The target is a bacterial hemerythrin-like domain-containing protein.

Its sequence: MPERTISTMFDEDHARLDALFTSFQTLKRTDFPEATRAFLAFTAGLRRHVVWEEEVLFPLWERASGMTGGGPTIVMRSEHREIGDWLDAIQRKIQAQNPDTEREEATLLDLLDRHNMSEEEVLYPEMDRMISPEEREAAFRAMEQIA

Our starting minibinder: MSKEIIKLIKELLEVAKDDPEDYEEAIELIGWLLFLLFFGGRSPEEVEKILRRLIKRFKKRRKRKRRFRRRFRRR

The predicted pose of the binder on its target:
Amino acid sequence: MPERTISTMFDEDHARLDALFTSFQTLKRTDFPEATRAFLAFTAGLRRHVVWEEEVLFPLWERASGMTGGGPTIVMRSEHREIGDWLDAIQRKIQAQNPDTEREEATLLDLLDRHNMSEEEVLYPEMDRMISPEEREAAFRAMEQIA
Amino acid sequence: MSKEIIKLIKELLEVAKDDPEDYEEAIELIGWLLFLLFFGGRSPEEVEKILRRLIKRFKKRRKRKRRFRRRFRRR
């Protein structure tokens, strides 16, 4: 029975979100209503993922590492704002029934690839090393309470 | 600092050099990894493993970007 860690939970959430975005890209010109549903699910899931990170994970890492108010999480928070801007750009086109979003998609995916790599290869494994199983389960409980 | 870590840092920067955003990202990640090595309690072996994964992922990204550029240039 696999133990749930920060890495396994959040890497799996990244993969789930990637699959939703791929569904949007695949369907947007052959089944626009279904593509729209995939994009909305992607956006809602990504925004929740960001809230989990900014309200629970990043503060916990900052306290555990001693880098209060500094370090890589400042960059990651800024990247979250930039990601949000590109989501809004795509959403506006989708609301206008416009599937011509390839430029925005390419920019968003490049940003996500860079952002997610830092989290998956450094932040999440470092957190798994630094925090206790008890602290990890408390973090999971806190995330469950976020709507 | 171990010779292997220096070798891996050089390799990562070489892979990233053709894209300014990739290069900037590589520099930032190296800085973070060196901080973890010297102040964050990470062993040289752990840092080496991370560097090898980063190199693999940067090479995959570079390969994807080269295929994209070739398709557009050949149209």

Structures and outcomes alike are computed here, so every verdict comes from a prediction and none from an experiment.

We begin with R53Y. Arg53, on the binder's third helix, lies against the target's Glu121, with a salt bridge to its side chain and a hydrogen bond to its backbone. The edit is predicted to be severely damaging. The binder can no longer be placed reliably, perhaps because a rigid ring fits poorly here. The starting sequence remains our baseline, the best design so far.

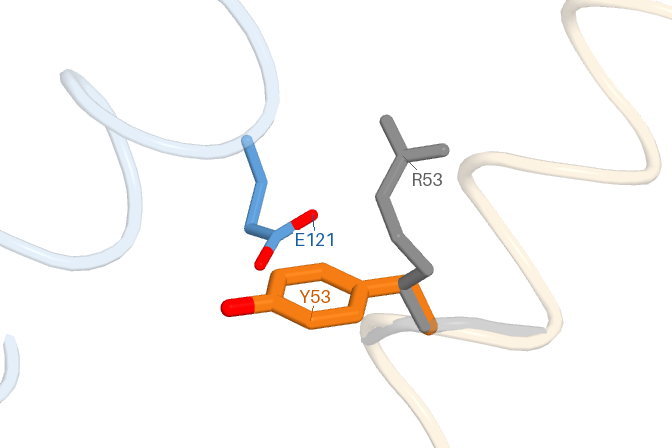
R53Y is laid onto the earlier pose beside target Glu121, with the old side chain gray, the new one orange and the target's residue blue. Here and below, any dashes link polar atoms that lie close in one sampled model; the description keeps to bonds found in a majority of the models.

Next is G40R, on the binder's second helix, where the glycine backbone hydrogen bonds to the target's Arg129. The calculation favors it. Arg40 only grazes target Ala64, Ser65, Glu126 and Met130, while binder Glu46 gains a salt bridge to target Arg129, so the benefit may be partly indirect. G40R joins the baseline.

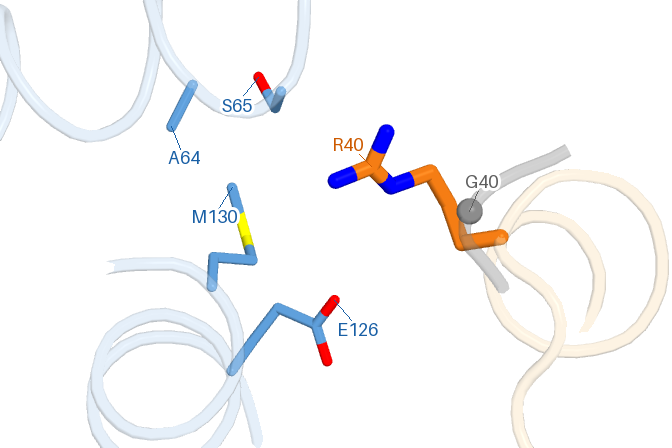
G40R is shown with target Ala64, Ser65, Glu126 and Met130.

R40I/R57V replaces that lightly touching arginine along with binder Arg57, which rests on target Met117 and Glu121 and forms salt bridges with Glu120 and Glu121. The pair is predicted to diminish binding sharply. No dependable pose emerges. Losing those bridges is a plausible cause, but we cannot separate the edits, and neither is kept.

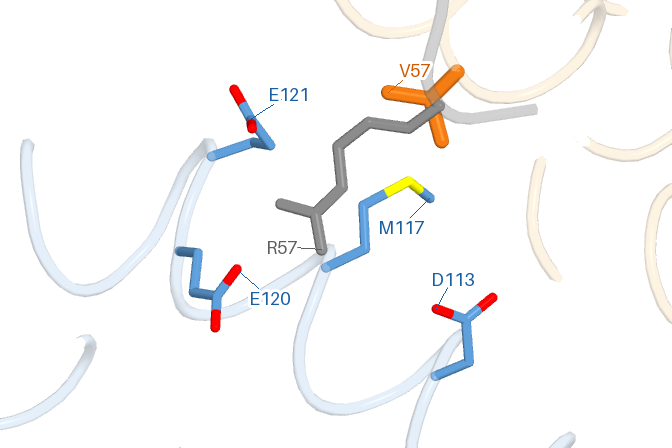
R57V is shown with target Asp113, Met117, Glu120 and Glu121.

R53D reverses the charge of the binder arginine paired with target Glu121. This design is strongly disfavored by the calculation. Asp53 puts one carboxylate near another, which probably turns attraction into repulsion. The baseline stands.

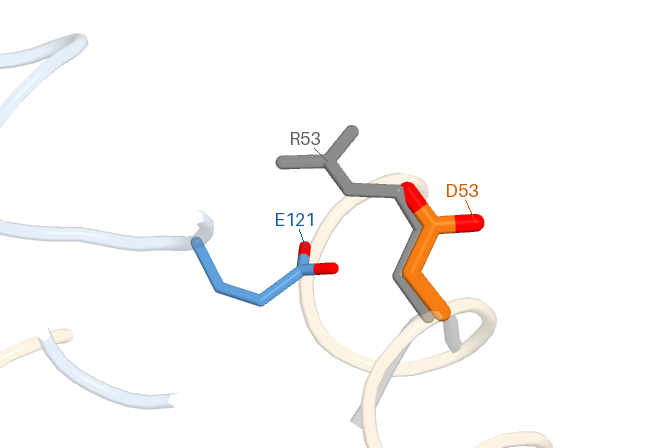
R53D appears beside target Glu121.

Now consider F35Y/R42K. Binder Phe35 leans on target Met67, and the binder's loop residue Arg42 pairs with target Glu126 while lying against the similarly charged Arg129. The edits are predicted to be tolerated, with no real gain. Both new side chains keep their partners, as we might expect of conservative replacements. Elsewhere, binder Arg40 gains a backbone hydrogen bond, while binder Trp32 and Glu46 lose contacts. We keep the baseline.

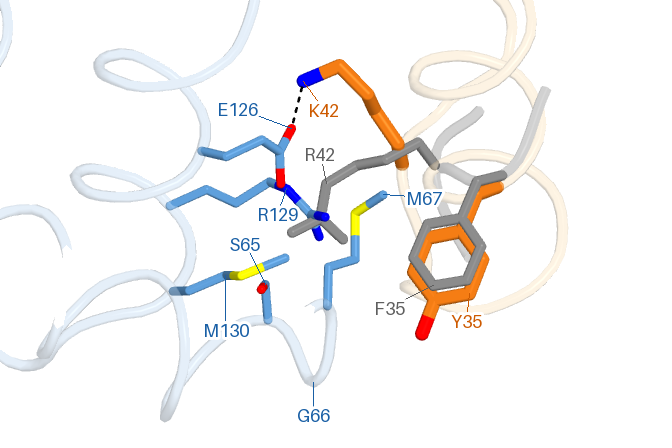
F35Y/R42K is shown with target residues including Met67, Glu126 and Arg129.

In L36K/I50E, the binder exchanges Leu36, which sits against target Glu126, and Ile50, which just brushes target Glu121 and Val122. The calculation disfavors this heavily, and we discard it. Without a trustworthy pose there are no new contacts to read. Charging two hydrophobic positions could disturb either the interface or the binder's own helix packing.

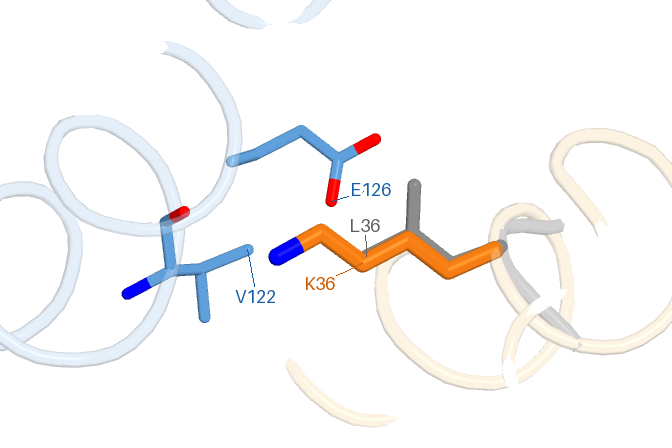
L36K is overlaid on the earlier pose near target Val122 and Glu126.

L36I/R53K alters the binder leucine against target Glu126 and the arginine bridged to target Glu121. It is predicted to be very damaging, so the baseline holds. Both new residues still touch those partners, but Lys53 makes no salt bridge, and binder Glu46 loses its bridge to target Arg129. Lysine's shorter reach or isoleucine's branching within a helix may matter, though the contacts hardly explain so large a drop.

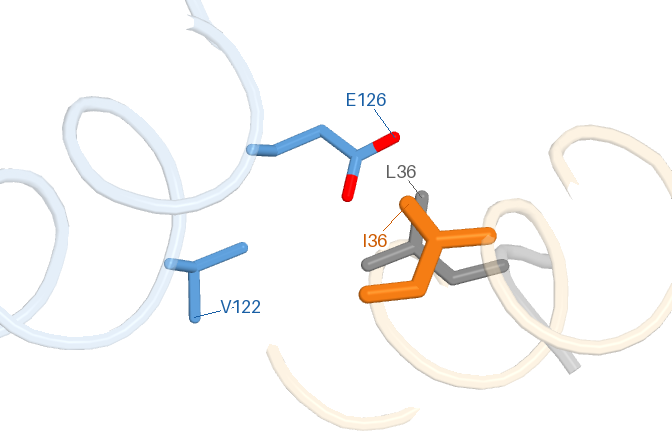
L36I appears with target Val122 and Glu126.

Take E28Q/R61H. Binder Glu28 has no consistent partner, while Arg61 forms a salt bridge with target Asp113 and lies against target Arg114. The combination is predicted to boost binding. Gln28 skims target Val75, and His61 hydrogen bonds to target Asp110 and Asp113. Binder Asp22 also gains a bridge to target Arg114, and binder Phe72 meets target Glu102. Removing a positive charge beside Arg114 may help, although neither edit is tested alone. Both enter the baseline.

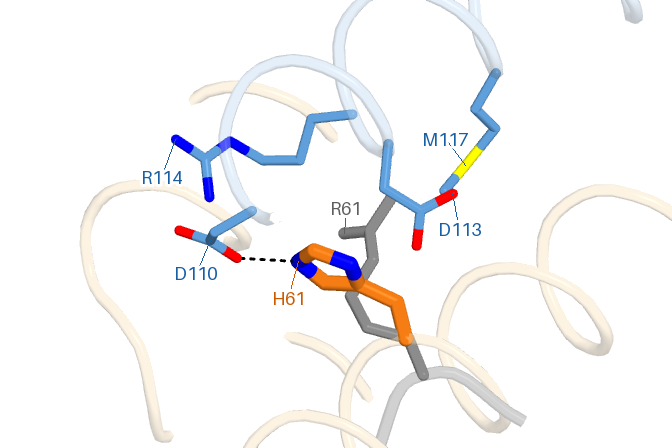
R61H is shown with target Asp110, Asp113, Arg114 and Met117.

R42H/R57E changes two binder arginines, the first paired with target Glu126 and the second with target Glu120 and Glu121. Predicted binding is greatly diminished, and we keep neither edit. The calculation finds no convincing placement. An acid facing two acids is a likely culprit, consistent with the earlier loss of Arg57, but again a second edit clouds the picture.

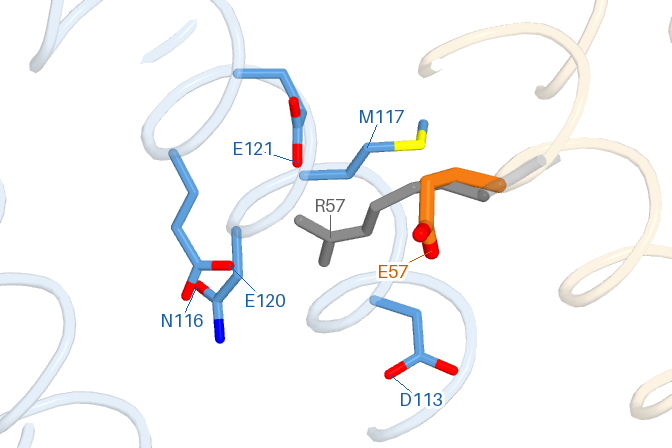
R57E appears among target residues including Met117, Glu120 and Glu121.

We turn to E25K/L36F. Binder Glu25 touches target Arg114 but sits near the acidic Glu79, and binder Leu36 rests on target Glu126. This design is predicted to be advantageous and becomes the baseline. Lys25 forms a salt bridge with Glu79 and a hydrogen bond with target Ser118, while Phe36 spreads across target Trp61, Val122 and Glu126. Better charge matching and fuller hydrophobic packing may both contribute.

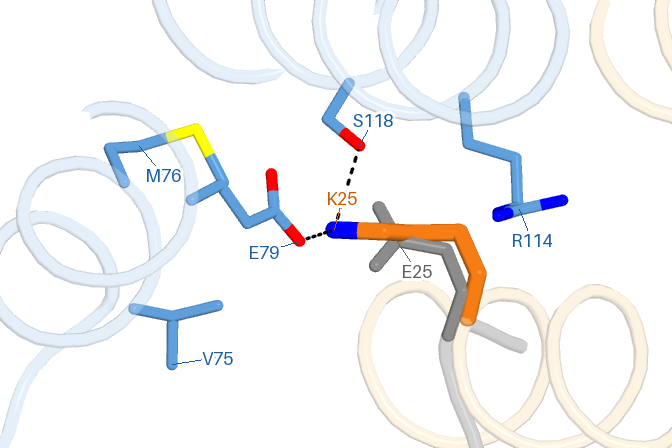
E25K is shown with target residues including Glu79, Arg114 and Ser118.

D22Y replaces the binder aspartate bridged to target Arg114. The calculation is essentially indifferent, so Asp22 stays. Tyr22 lies on Arg114 and hydrogen bonds to target Asp113 and the backbone of Asp110, but binder His61 loses contacts with those same acids. The gains and losses seem to cancel.

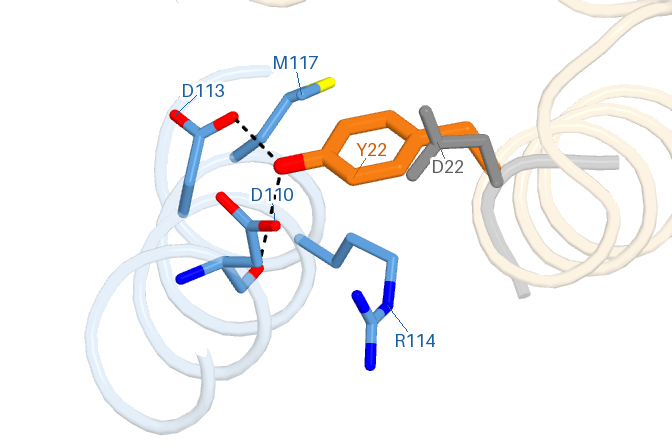
D22Y appears with target Asp110, Asp113, Arg114 and Met117.

With R53Q, we revisit the binder arginine that pairs with target Glu121. The edit is predicted to be tolerated, with little change, and is not adopted. Gln53 scarcely reaches Glu121, while binder His61 picks up target Met117. So this salt bridge looks dispensable, at least on the present baseline, and earlier losses at this position may owe more to what was introduced.

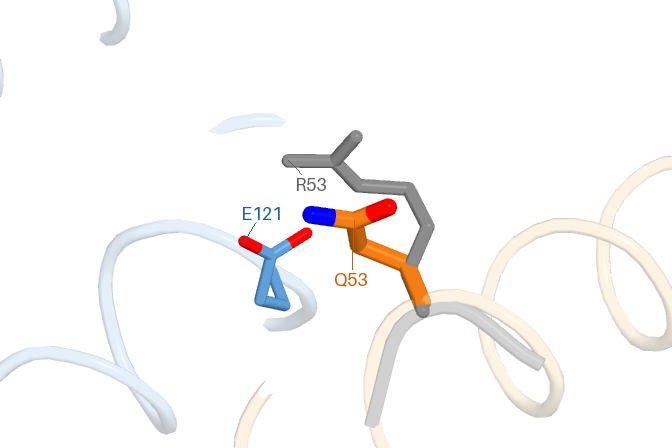
R53Q is shown beside target Glu121.

K25E/F58I edits binder Lys25, which engages target Glu79, Arg114 and Ser118, and binder Phe58, which covers target Met117. The design is disfavored by the calculation and set aside. Ile58 still touches Met117, but Glu25 loses the Glu79 bridge, and binder Asp22 loses its bridge to Arg114. The charge reversal is the likelier cause, though the smaller residue at 58 may contribute.

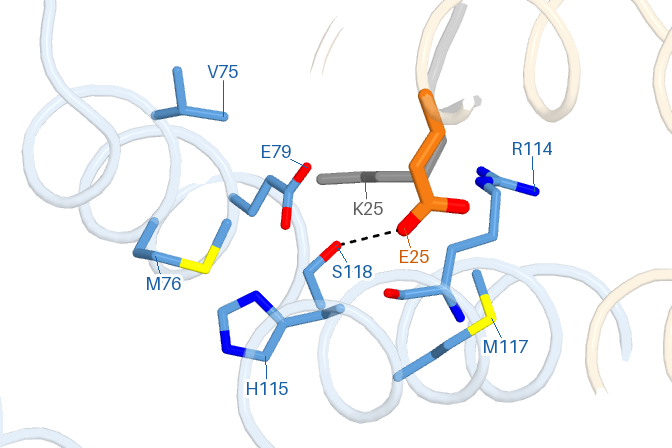
K25E appears with target residues including Glu79, Arg114 and Ser118.

In F58M/F72Y, the two binder phenylalanines start out against target Met117 and Arg103, respectively. Predicted binding is about unchanged, and the baseline stays. Met58 retains Met117, Tyr72 lies on target Glu102, and binder Arg64 adds a contact with target Leu109. A flexible hydrophobic side chain can apparently stand in for the ring at 58.

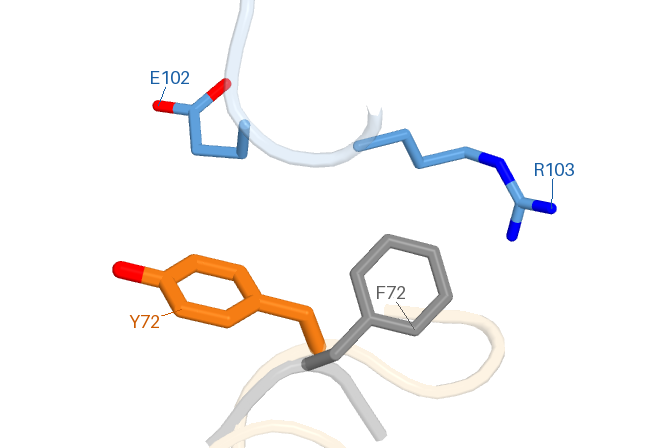
F72Y is shown with target Glu102 and Arg103.

Next comes F36R/F68Y. Binder Phe36 contacts target Trp61, Val122 and Glu126, and binder Phe68 contacts target Glu102 and Ala106. The pair is predicted to diminish binding, so both phenylalanines remain. Arg36 gains a salt bridge to Glu126 but gives up Trp61 and Val122, while Tyr68 keeps only Ala106. Binder Glu21, Lys25 and Leu29 also lose contacts. A new charge pair may not repay the lost packing.

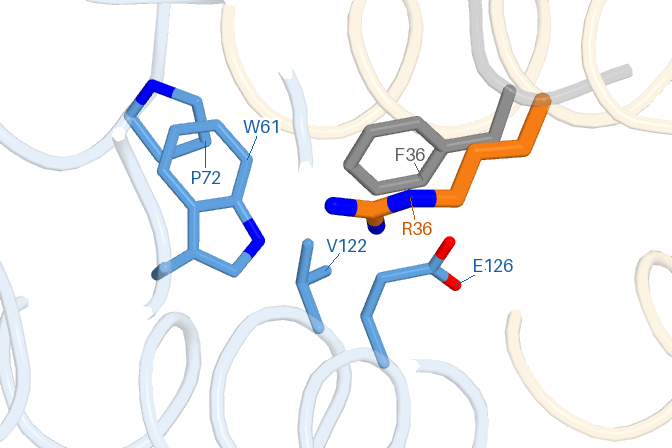
F36R appears with target Trp61, Pro72, Val122 and Glu126.

E21D/D22Y changes two binder acids that both form salt bridges with target Arg114. The calculation neither favors nor disfavors it, and the baseline holds. Both replacements touch Arg114 without bridging to it. Tyr22 again hydrogen bonds to target Asp110 and Asp113 as binder His61 loses contacts there, and binder Lys65 pairs with Asp110. This patch seems to accept several arrangements.

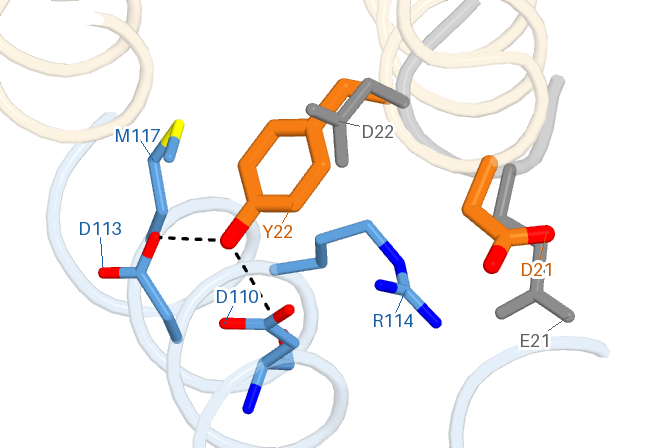
E21D/D22Y is shown with target Asp110, Asp113, Arg114 and Met117.

W32V/F68V replaces binder Trp32, lying on target Pro72, Val75 and Met76, and binder Phe68, lying on target Glu102 and Ala106. The edits are predicted to be tolerated, without benefit, and are not carried forward. Val32 settles against target Trp61, Met67 and Pro72, while Val68 hardly reaches Ala106. Finding other hydrophobic partners may let valine compensate for its size.

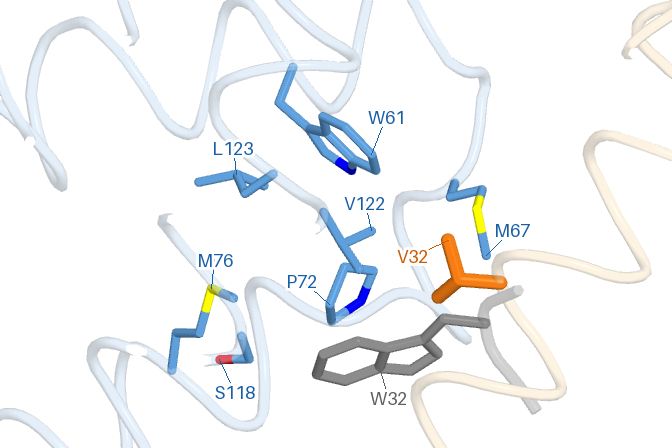
W32V appears with target residues including Trp61, Met67, Pro72 and Met76.

Now take R42L/R74L. Binder Arg42 pairs with target Glu126 but crowds the positive Arg129, and Arg74, near the binder's end, has no lasting partner. The calculation favors this design, and both edits are kept. Leu42 rests on Arg129, and Leu74 on target Glu102 and Arg103. Binder Gln28 and His61 also settle against target Val75 and Met117, respectively. Relieved repulsion, added packing or both may outweigh the lost salt bridge.

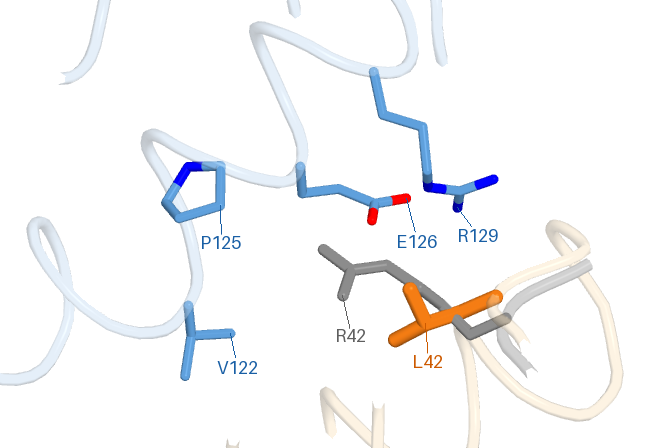
R42L is shown with target Val122, Pro125, Glu126 and Arg129.

That gives us the best design overall, E25K/E28Q/L36F/G40R/R42L/R61H/R74L, which the calculation strongly favors over the start and places on the target with confidence.

Its sequence: MSKEIIKLIKELLEVAKDDPEDYEKAIQLIGWLLFFLFFRGLSPEEVEKILRRLIKRFKKHRKRKRRFRRRFRLR

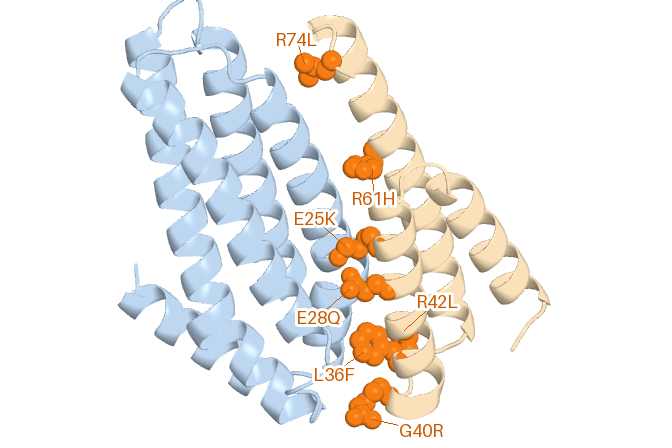
The whole final complex shows the target in pale blue and the binder in pale orange, with side chains that differ from the start as orange spheres.

So what does this target want? The predictions favor a hydrophobic face on the binder's second helix, with positions 29, 32, 33, 35 and 36 covering the target's patch around Trp61, Met67, Pro72 and Val122. Phenylalanine appears best at 36, while 32 can be smaller. On the third helix, binder Leu54 and either phenylalanine or methionine at 58 cover target Met117.

Around that core, they favor matched polar partners: binder Lys25 for target Glu79, binder Arg57 for target Glu120 and Glu121, and binder His61 for target Asp110 and Asp113. Binder positions 21 and 22, facing target Arg114, are more forgiving. At the binder's edges, the favored designs carry arginine at 40 and leucine at 42 and 74. Of the retained edits, only G40R is tested alone, so the others share their credit.

The predictions argue against binder acids at 25, 53 or 57, where they face target glutamates, and against tyrosine at 53. They also disfavor every design tried that removes Arg57 or trades hydrophobic packing at 36 for a positive charge.